The target is a sigma-70 family RNA polymerase sigma factor from an unclassified Wolbachia.

Target sequence: MLIPTTSLCINSSTNLTQYIAEVRKFPMLSQEEEVRLAKNWHQYKDISSAHKLITSHLNLVVKIAMKFKNYGLLLMDLVMEGNMGLMHAVKKFNPDLGFRFSTYAVWWIEASIKDFILKSWSFVKIGTTQAQRKLFFSLRKIKKRILQYTNR

Starting nanobody, numbered sequentially along the chain: QVQLVESGGGLVQAGDSLTLSCAASGRYFIAYAMGWFRQHPGKEREFVASIRGPDRKTYYADSVKGRFTISRDDVKNMVYLQMNSLKPEDTAVYYCAAGENPYYVRDASYYEYWGQGTQVTVSS

Backbone model:
């Protein structure tokens, strides 16, 4: 009982590593499985079906969140925001549209993460012009090219 | 849980320009398709323009193409409709709408959230 603070501080990075390892265990769904689960959830509110749609895409959320890791925000926060986007997508997806759920989910996951980043960077009102938004995304693009050249 | 408030309507003369604004509340604005619809007296709402969320692709009714421009500011949660070369047939109540479906952006039935509308009157 000598290190309760150490237990609390062991840590967000270990917790994230454990989270990623766990979400990678969930199998990918075929398109036929996606449609079946989405219809069960949409028509009958079958919670098991919604849970399988969510869990099978948690690794996708991590993958998408990794694209935004260099904005100075905690990766776990980005993952949590992306998970909220995924849950919105499960709730709202119409399985009769002929599109894969994963395609629809990417729209919501990316938008939720970008919204979080934009609102976090725009806390100072004087920095929220359209030109500054354009610069924000341009700098990210330029940084990515520099990293490619430096192999970082 | 999105609330929409339009502004900028009024009485103008044919050939004038007018900018409509729509303020949206709520999280995840960037994910929504945002649209403008209008309603002439005694008629159903008709599509005017829409702009999709993350990719910002724009769509226009043929009757307004080239005269109207839709835009959005995802930091301020604002949508705009710039209306140029206004005609008397543009007279209507203009509604801002938000939809969670990014694929049926011209169809009013796929928009879940609506503002109260703003009157635009174009005199000859």
């Amino acid at each position: 009982m000598l290190i309760p603070t150490t237990s609390l501080c062991i840590n967000s990075s270990t917790n994230l590593t454990q989270y990623i390892a766990e979400v990678r265990k969930f199998p990918m769904l075929s398109q036929e499985e996606e449609v079946r689960l989405a219809k069960n959830w949409h028509q009958y509110k079958d919670i098991s079906s919604a849970h399988k749609l969510i869990t099978s895409h948690l690794n996708l959320v991590v993958k998408i969140a990794m694209k935004f890791k260099n904005y100075g925000l905690l990766l776990m926060d980005l993952v949590m925001e992306g998970n909220m986007g995924l849950m919105h997508a499960v709730k709202k997806f119409n399985p009769d549209l002929g599109f894969r759920f994963s395609t629809y989910a990417v729209w919501w996951i990316e938008a939720s993460i970008k919204d979080f980043i934009l609102k976090s960077w725009s806390f100072v009102k004087i920095g929220t012009t359209q030109a500054q938004r354009k610069l924000f995304f341009s700098l990210r693009k330029i940084k990515k090219r520099i990293l490619q050249y430096t192999n970082r | 849980q999105v609330q929409l408030v339009e502004s900028g309507g009024g009485l103008v003369q044919a050939g004038d320009s007018l900018t409509l604004s729509c303020a949206a509340s709520g999280r995840y604005f960037i994910a929504y398709a945002m649209g403008w619809f209008r309603q002439h007296p005694g008629k159903e709402r008709e599509f005017v323009a829409s702009i999709r969320g993350p990719d910002r692709k724009t769509y226009y009714a043929d009757s307004v193409k080239g005269r109207f421009t839709i835009s959005r500011d995802d930091v301020k949660n604002m949508v705009y409709l710039q209306m140029n070369s206004l005609k008397p047939e543009d007279t209507a109540v203009y509604y801002c709408a938000a939809g969670e479906n990014p694929y049926y952006v011209r169809d009013a039935s796929y928009y879940e959230y609506w503002g109260q509308g703003t009157q635009v009157t174009v005199s000859s």

All structures and binding outcomes here are computed predictions, not measurements.

The first step combines Arg27Gly in the binder's CDR1 with Glu100Ile in CDR3. Arg27 forms a salt bridge with target Glu81. Glu100 forms one with target Lys92, lies against Trp108 and makes a backbone hydrogen bond to target Tyr104. The variant shows much poorer predicted binding, and no reliable pose emerges. Losing the charge pairs is a likely cause, though their contributions cannot be separated.

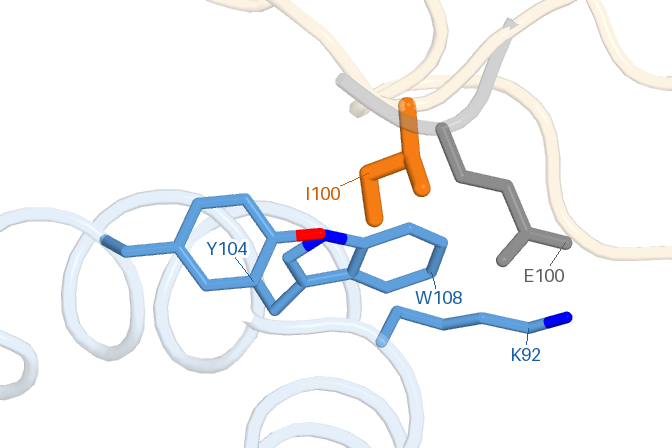
Glu100Ile overlaid on the earlier pose near target Lys92, Tyr104 and Trp108, with the old side chain gray, the new one orange and target residues blue. In every panel, a dashed line is a polar contact in that particular model; the description keeps to bonds found in a majority of the models.

The next step pairs Tyr28Thr in CDR1 with Ala108Glu in CDR3. Tyr28 rests on target Trp108 and Ser112, while binder Ala108 has no lasting contact. Next to the running best, still the starting design, this variant is predicted to bind far worse. Its placement is uncertain, and either the lost ring or the added charge could be responsible.

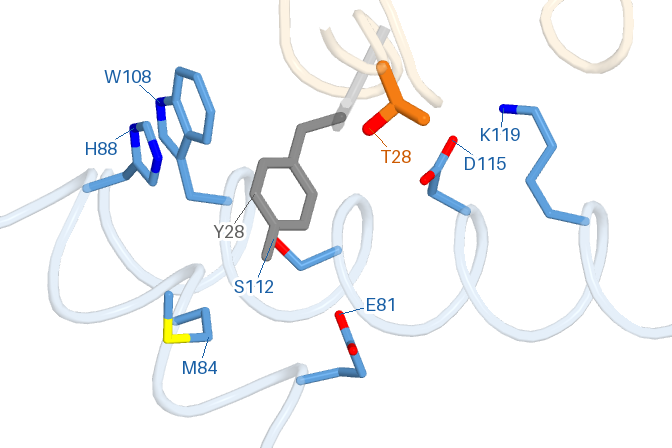
Tyr28Thr overlaid on the earlier pose, with target Trp108, Ser112 and their neighbors.

Tyr28Ile alone replaces that same ring with a branched hydrocarbon. Under this substitution, predicted binding is worse, and the complex has no well-defined arrangement. Hydrophobicity alone apparently cannot replace tyrosine's fit against target Trp108 in this design.

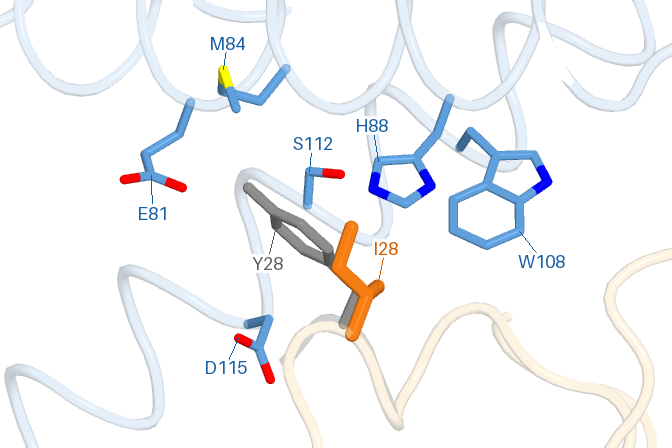
Tyr28Ile overlaid on the earlier pose, near target Trp108 and Ser112.

Ala31Ile and Tyr103Val come together. Ala31 in CDR1 touches target Trp108, and Tyr103 in CDR3 lies against Phe99 in a target loop. In simulations, the variant binds far less favorably than the running best, without settling into a dependable pose. Isoleucine may crowd the tryptophan, valine may fall short of the phenylalanine, or both.

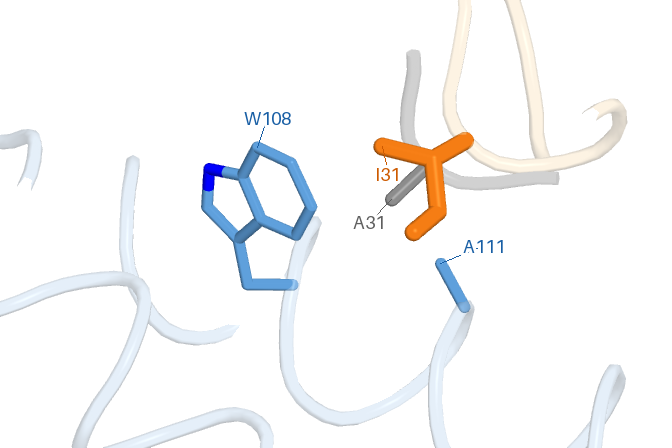
Ala31Ile beside target Trp108 and Ala111.

Tyr103Arg changes only the binder residue facing target Phe99. The predicted affinity it confers trails that of the running best. No trustworthy pose is available, but the losses with both arginine and valine are consistent with Phe99 preferring an aromatic partner.

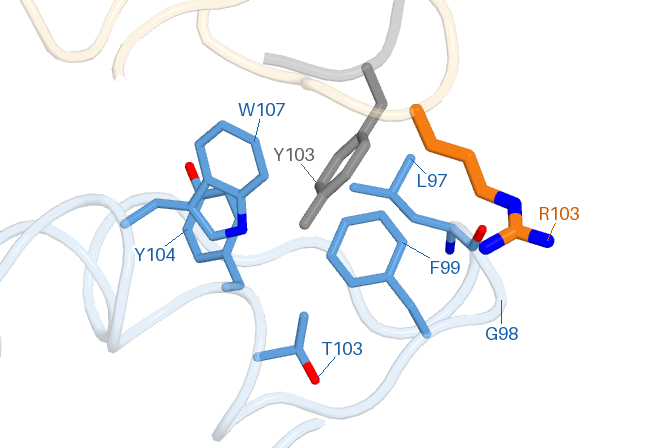
Tyr103Arg among target Leu97, Phe99, Tyr104 and Trp107.

Pro54Leu alters a CDR2 residue that sits against target Trp107. Predicted affinity improves over the running best, and the substitution is carried forward. Leucine keeps Trp107 and also reaches Ala111, probably covering more of the helix's nonpolar face. Elsewhere, binder Glu100 gains a hydrogen bond to target His88, and binder Tyr104 gains one to the backbone of target Leu97. Binder Ile30 loses touch with target Lys114, as does binder Asp55 with Trp107.

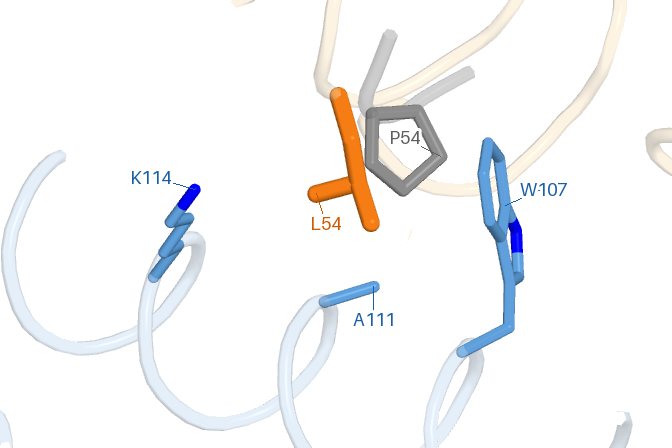
Pro54Leu with target Trp107, Ala111 and Lys114.

Tyr28Thr is now made by itself on the Leu54 design, replacing the ring that meets target Trp108 and Ser112. The variant shows much poorer predicted binding and cannot be placed with confidence. In this setting, threonine seems unable to make up for the lost aromatic surface.

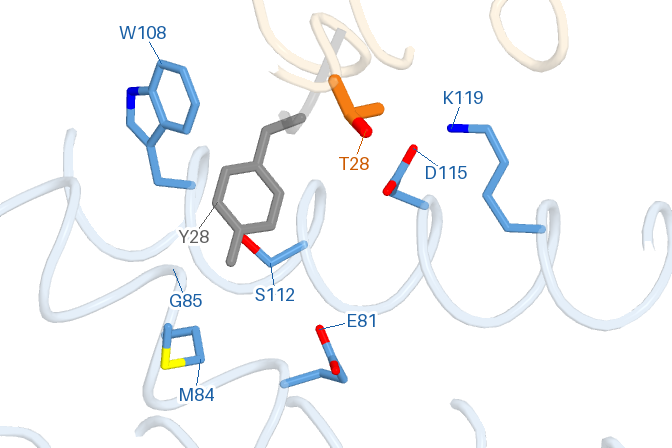
Tyr28Thr overlaid on the earlier pose, near target Met84, Trp108 and Ser112.

The following step joins Ile30Ser in CDR1 to the reversion Leu54Pro. Ile30 contacts target Ala111 and Asp115, and Leu54 contacts Trp107 and Ala111. Next to the running best, the variant is predicted to bind far worse, and its pose is unresolved. Since it is simply the starting design with Ser30, the loss of a defined pose suggests that position 30 needs a larger, nonpolar side chain.

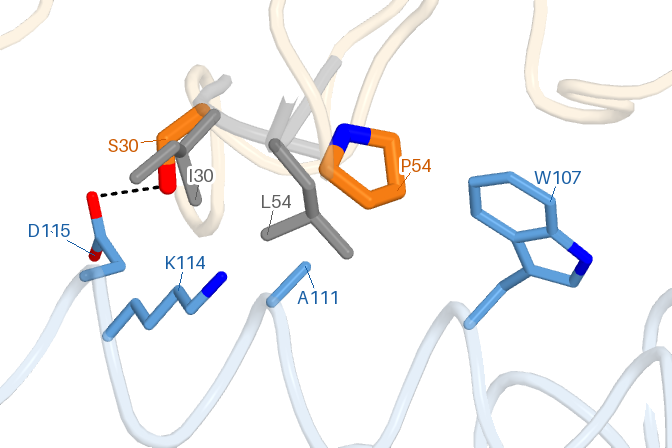
Leu54Pro and Ile30Ser with target Trp107, Ala111, Lys114 and Asp115.

Lys57Ser removes a positive charge from CDR2, at a position with no persistent target contact. Under this substitution, predicted binding is essentially unaffected, and the running best keeps its lysine. Serine also stays clear of the target, which probably explains the indifference.

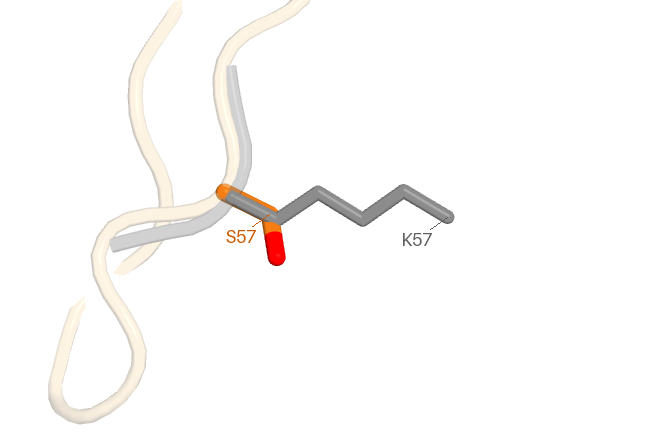
Lys57Ser, with no target residue close enough to be drawn.

Tyr28Val and Leu54Phe change the binder's contacts with target Trp108 and Ser112, and with Trp107 and Ala111, respectively. In simulations, the variant binds far less favorably than the running best. Both new residues keep these partners, with Val28 adding Ala111 and Phe54 adding Glu110 and Lys114. However, CDR3 loses its hydrogen bonds to target His88 and Leu97, and binder Pro102 leaves target Tyr104. Local gains may thus come at the cost of seating another loop, although neither substitution can be singled out.

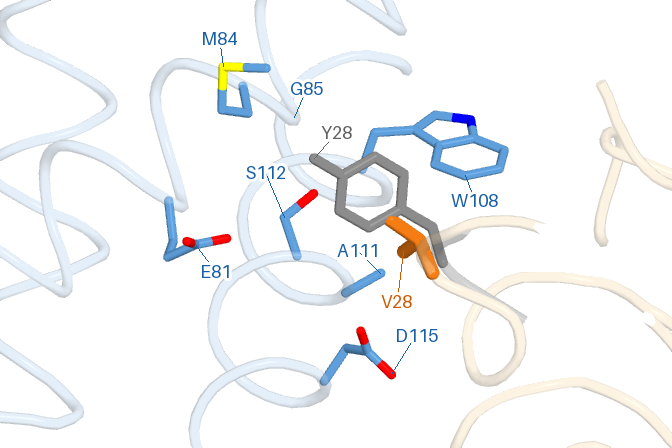
Tyr28Val near target Trp108, Ala111 and Ser112.

Asn101Asp puts a negative charge on a CDR3 residue that only grazes target Leu97 and Phe99. The predicted affinity falls far below that of the running best. Aspartate lies against Phe99, and binder Tyr104 loses its hydrogen bond to the Leu97 backbone. A carboxylate is costly to strip of water, and this nonpolar patch probably offers little compensation.

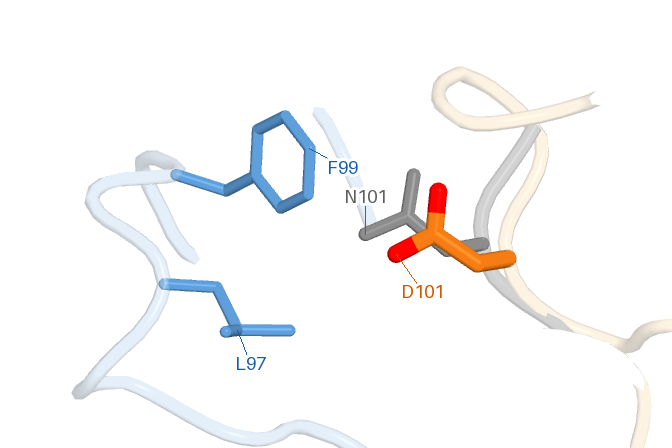
Asn101Asp beside target Leu97 and Phe99.

Tyr28Thr is next paired with Asp107Thr in CDR3. Tyr28 rests on target Trp108 and Ser112, while binder Asp107 makes no sustained contact. Predicted affinity improves over the running best, and both substitutions are kept. Thr28 touches Trp108, Ala111 and Ser112, while binder Arg27 now reaches target Met84 and framework Val75 reaches target Ser122. Because Tyr28Thr alone fares badly on the same background, Asp107Thr makes the difference between those two variants. Thr107 has no steady contact either, so the contacts do not explain its effect; a change in loop shape or charge is possible.

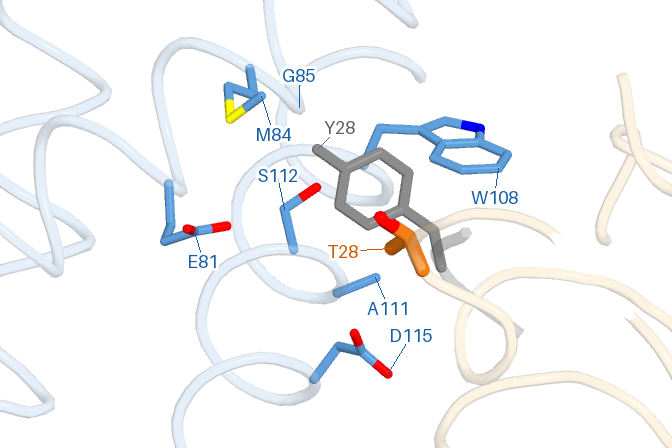
Tyr28Thr with target Met84, Trp108, Ala111 and Ser112.

Phe29Arg in CDR1 comes with Arg52Tyr in CDR2. Phe29 just brushes target Asp115, and Arg52 lies against target Trp107. The variant shows much poorer predicted binding, with no credible pose. Phenylalanine here often supports CDR1 from within, and arginine can stack favorably on tryptophan, so either replacement could be costly.

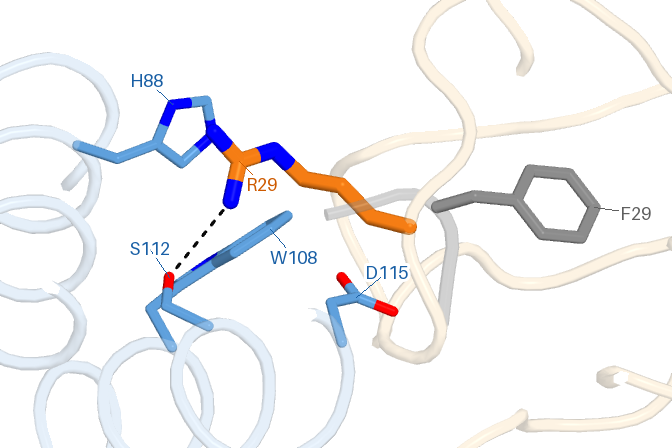
Phe29Arg near target His88, Trp108, Ser112 and Asp115.

Ile30Leu and Met34Ile both lie in CDR1. Ile30 touches target Ala111 and Asp115, while Met34 has no regular target contact. Next to the running best, the variant is predicted to bind better, and both substitutions are retained. Leu30 trades Ala111 for Lys114, keeps Asp115 and adds a backbone hydrogen bond to it, while binder Leu54 extends to target Glu110. Leucine's different branching may seat the loop better, but Ile34, though away from the target, could contribute from within.

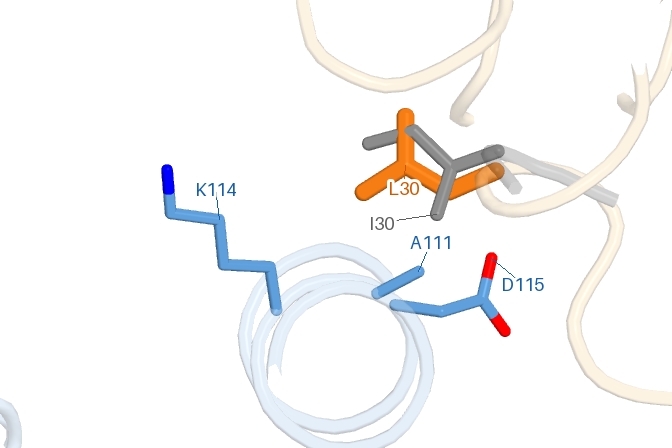
Ile30Leu with target Ala111, Lys114 and Asp115.

Gly53Trp adds a bulky ring to CDR2 where glycine only skims target Trp107. Under this substitution, predicted binding is far worse, and no stable placement is found. There may be too little room, or the loop may need glycine's backbone flexibility.

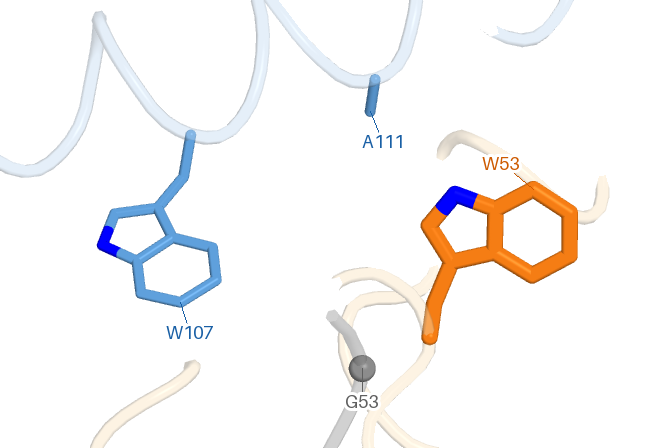
Gly53Trp near target Trp107 and Ala111.

The best design overall carries Tyr28Thr, Ile30Leu, Met34Ile, Pro54Leu and Asp107Thr. It has a confidently modelled interface and is predicted to bind far better than the start.

Final sequence: QVQLVESGGGLVQAGDSLTLSCAASGRTFLAYAIGWFRQHPGKEREFVASIRGLDRKTYYADSVKGRFTISRDDVKNMVYLQMNSLKPEDTAVYYCAAGENPYYVRTASYYEYWGQGTQVTVSS

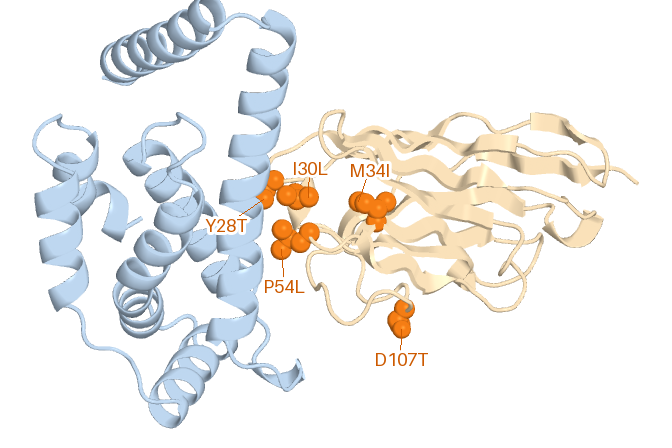
The final complex, with the target pale blue, the binder pale orange and the side chains that differ from the start as orange spheres.

The predictions favor a binder that covers the target helix around Trp107, Trp108 and Ala111 with closely fitting side chains. Leucine suits binder position 54, against target Trp107, Glu110 and Ala111, and position 30, against Lys114 and Asp115. Binder Ala31 and Tyr32 meet target Trp108. Position 28 favors tyrosine unless threonine is accompanied by Thr107.

Around this core, the favored design keeps binder Arg27 paired with target Glu81 and binder Glu100 with target Lys92. The target's Leu97 and Phe99 patch takes the aromatic rings of binder Tyr103 and Tyr104, the latter also hydrogen bonding to the Leu97 backbone. The binder's framework contributes too, with Val75 against target Leu118 and Ser122, and Asp74 and Asn77 hydrogen bonding to Lys119.

The predictions disfavor new charges beside target Phe99, a bulky residue at binder position 53, a small polar one at 30, and removing the salt bridges together. They also argue against extra contacts that come at the expense of CDR3's hydrogen bonds.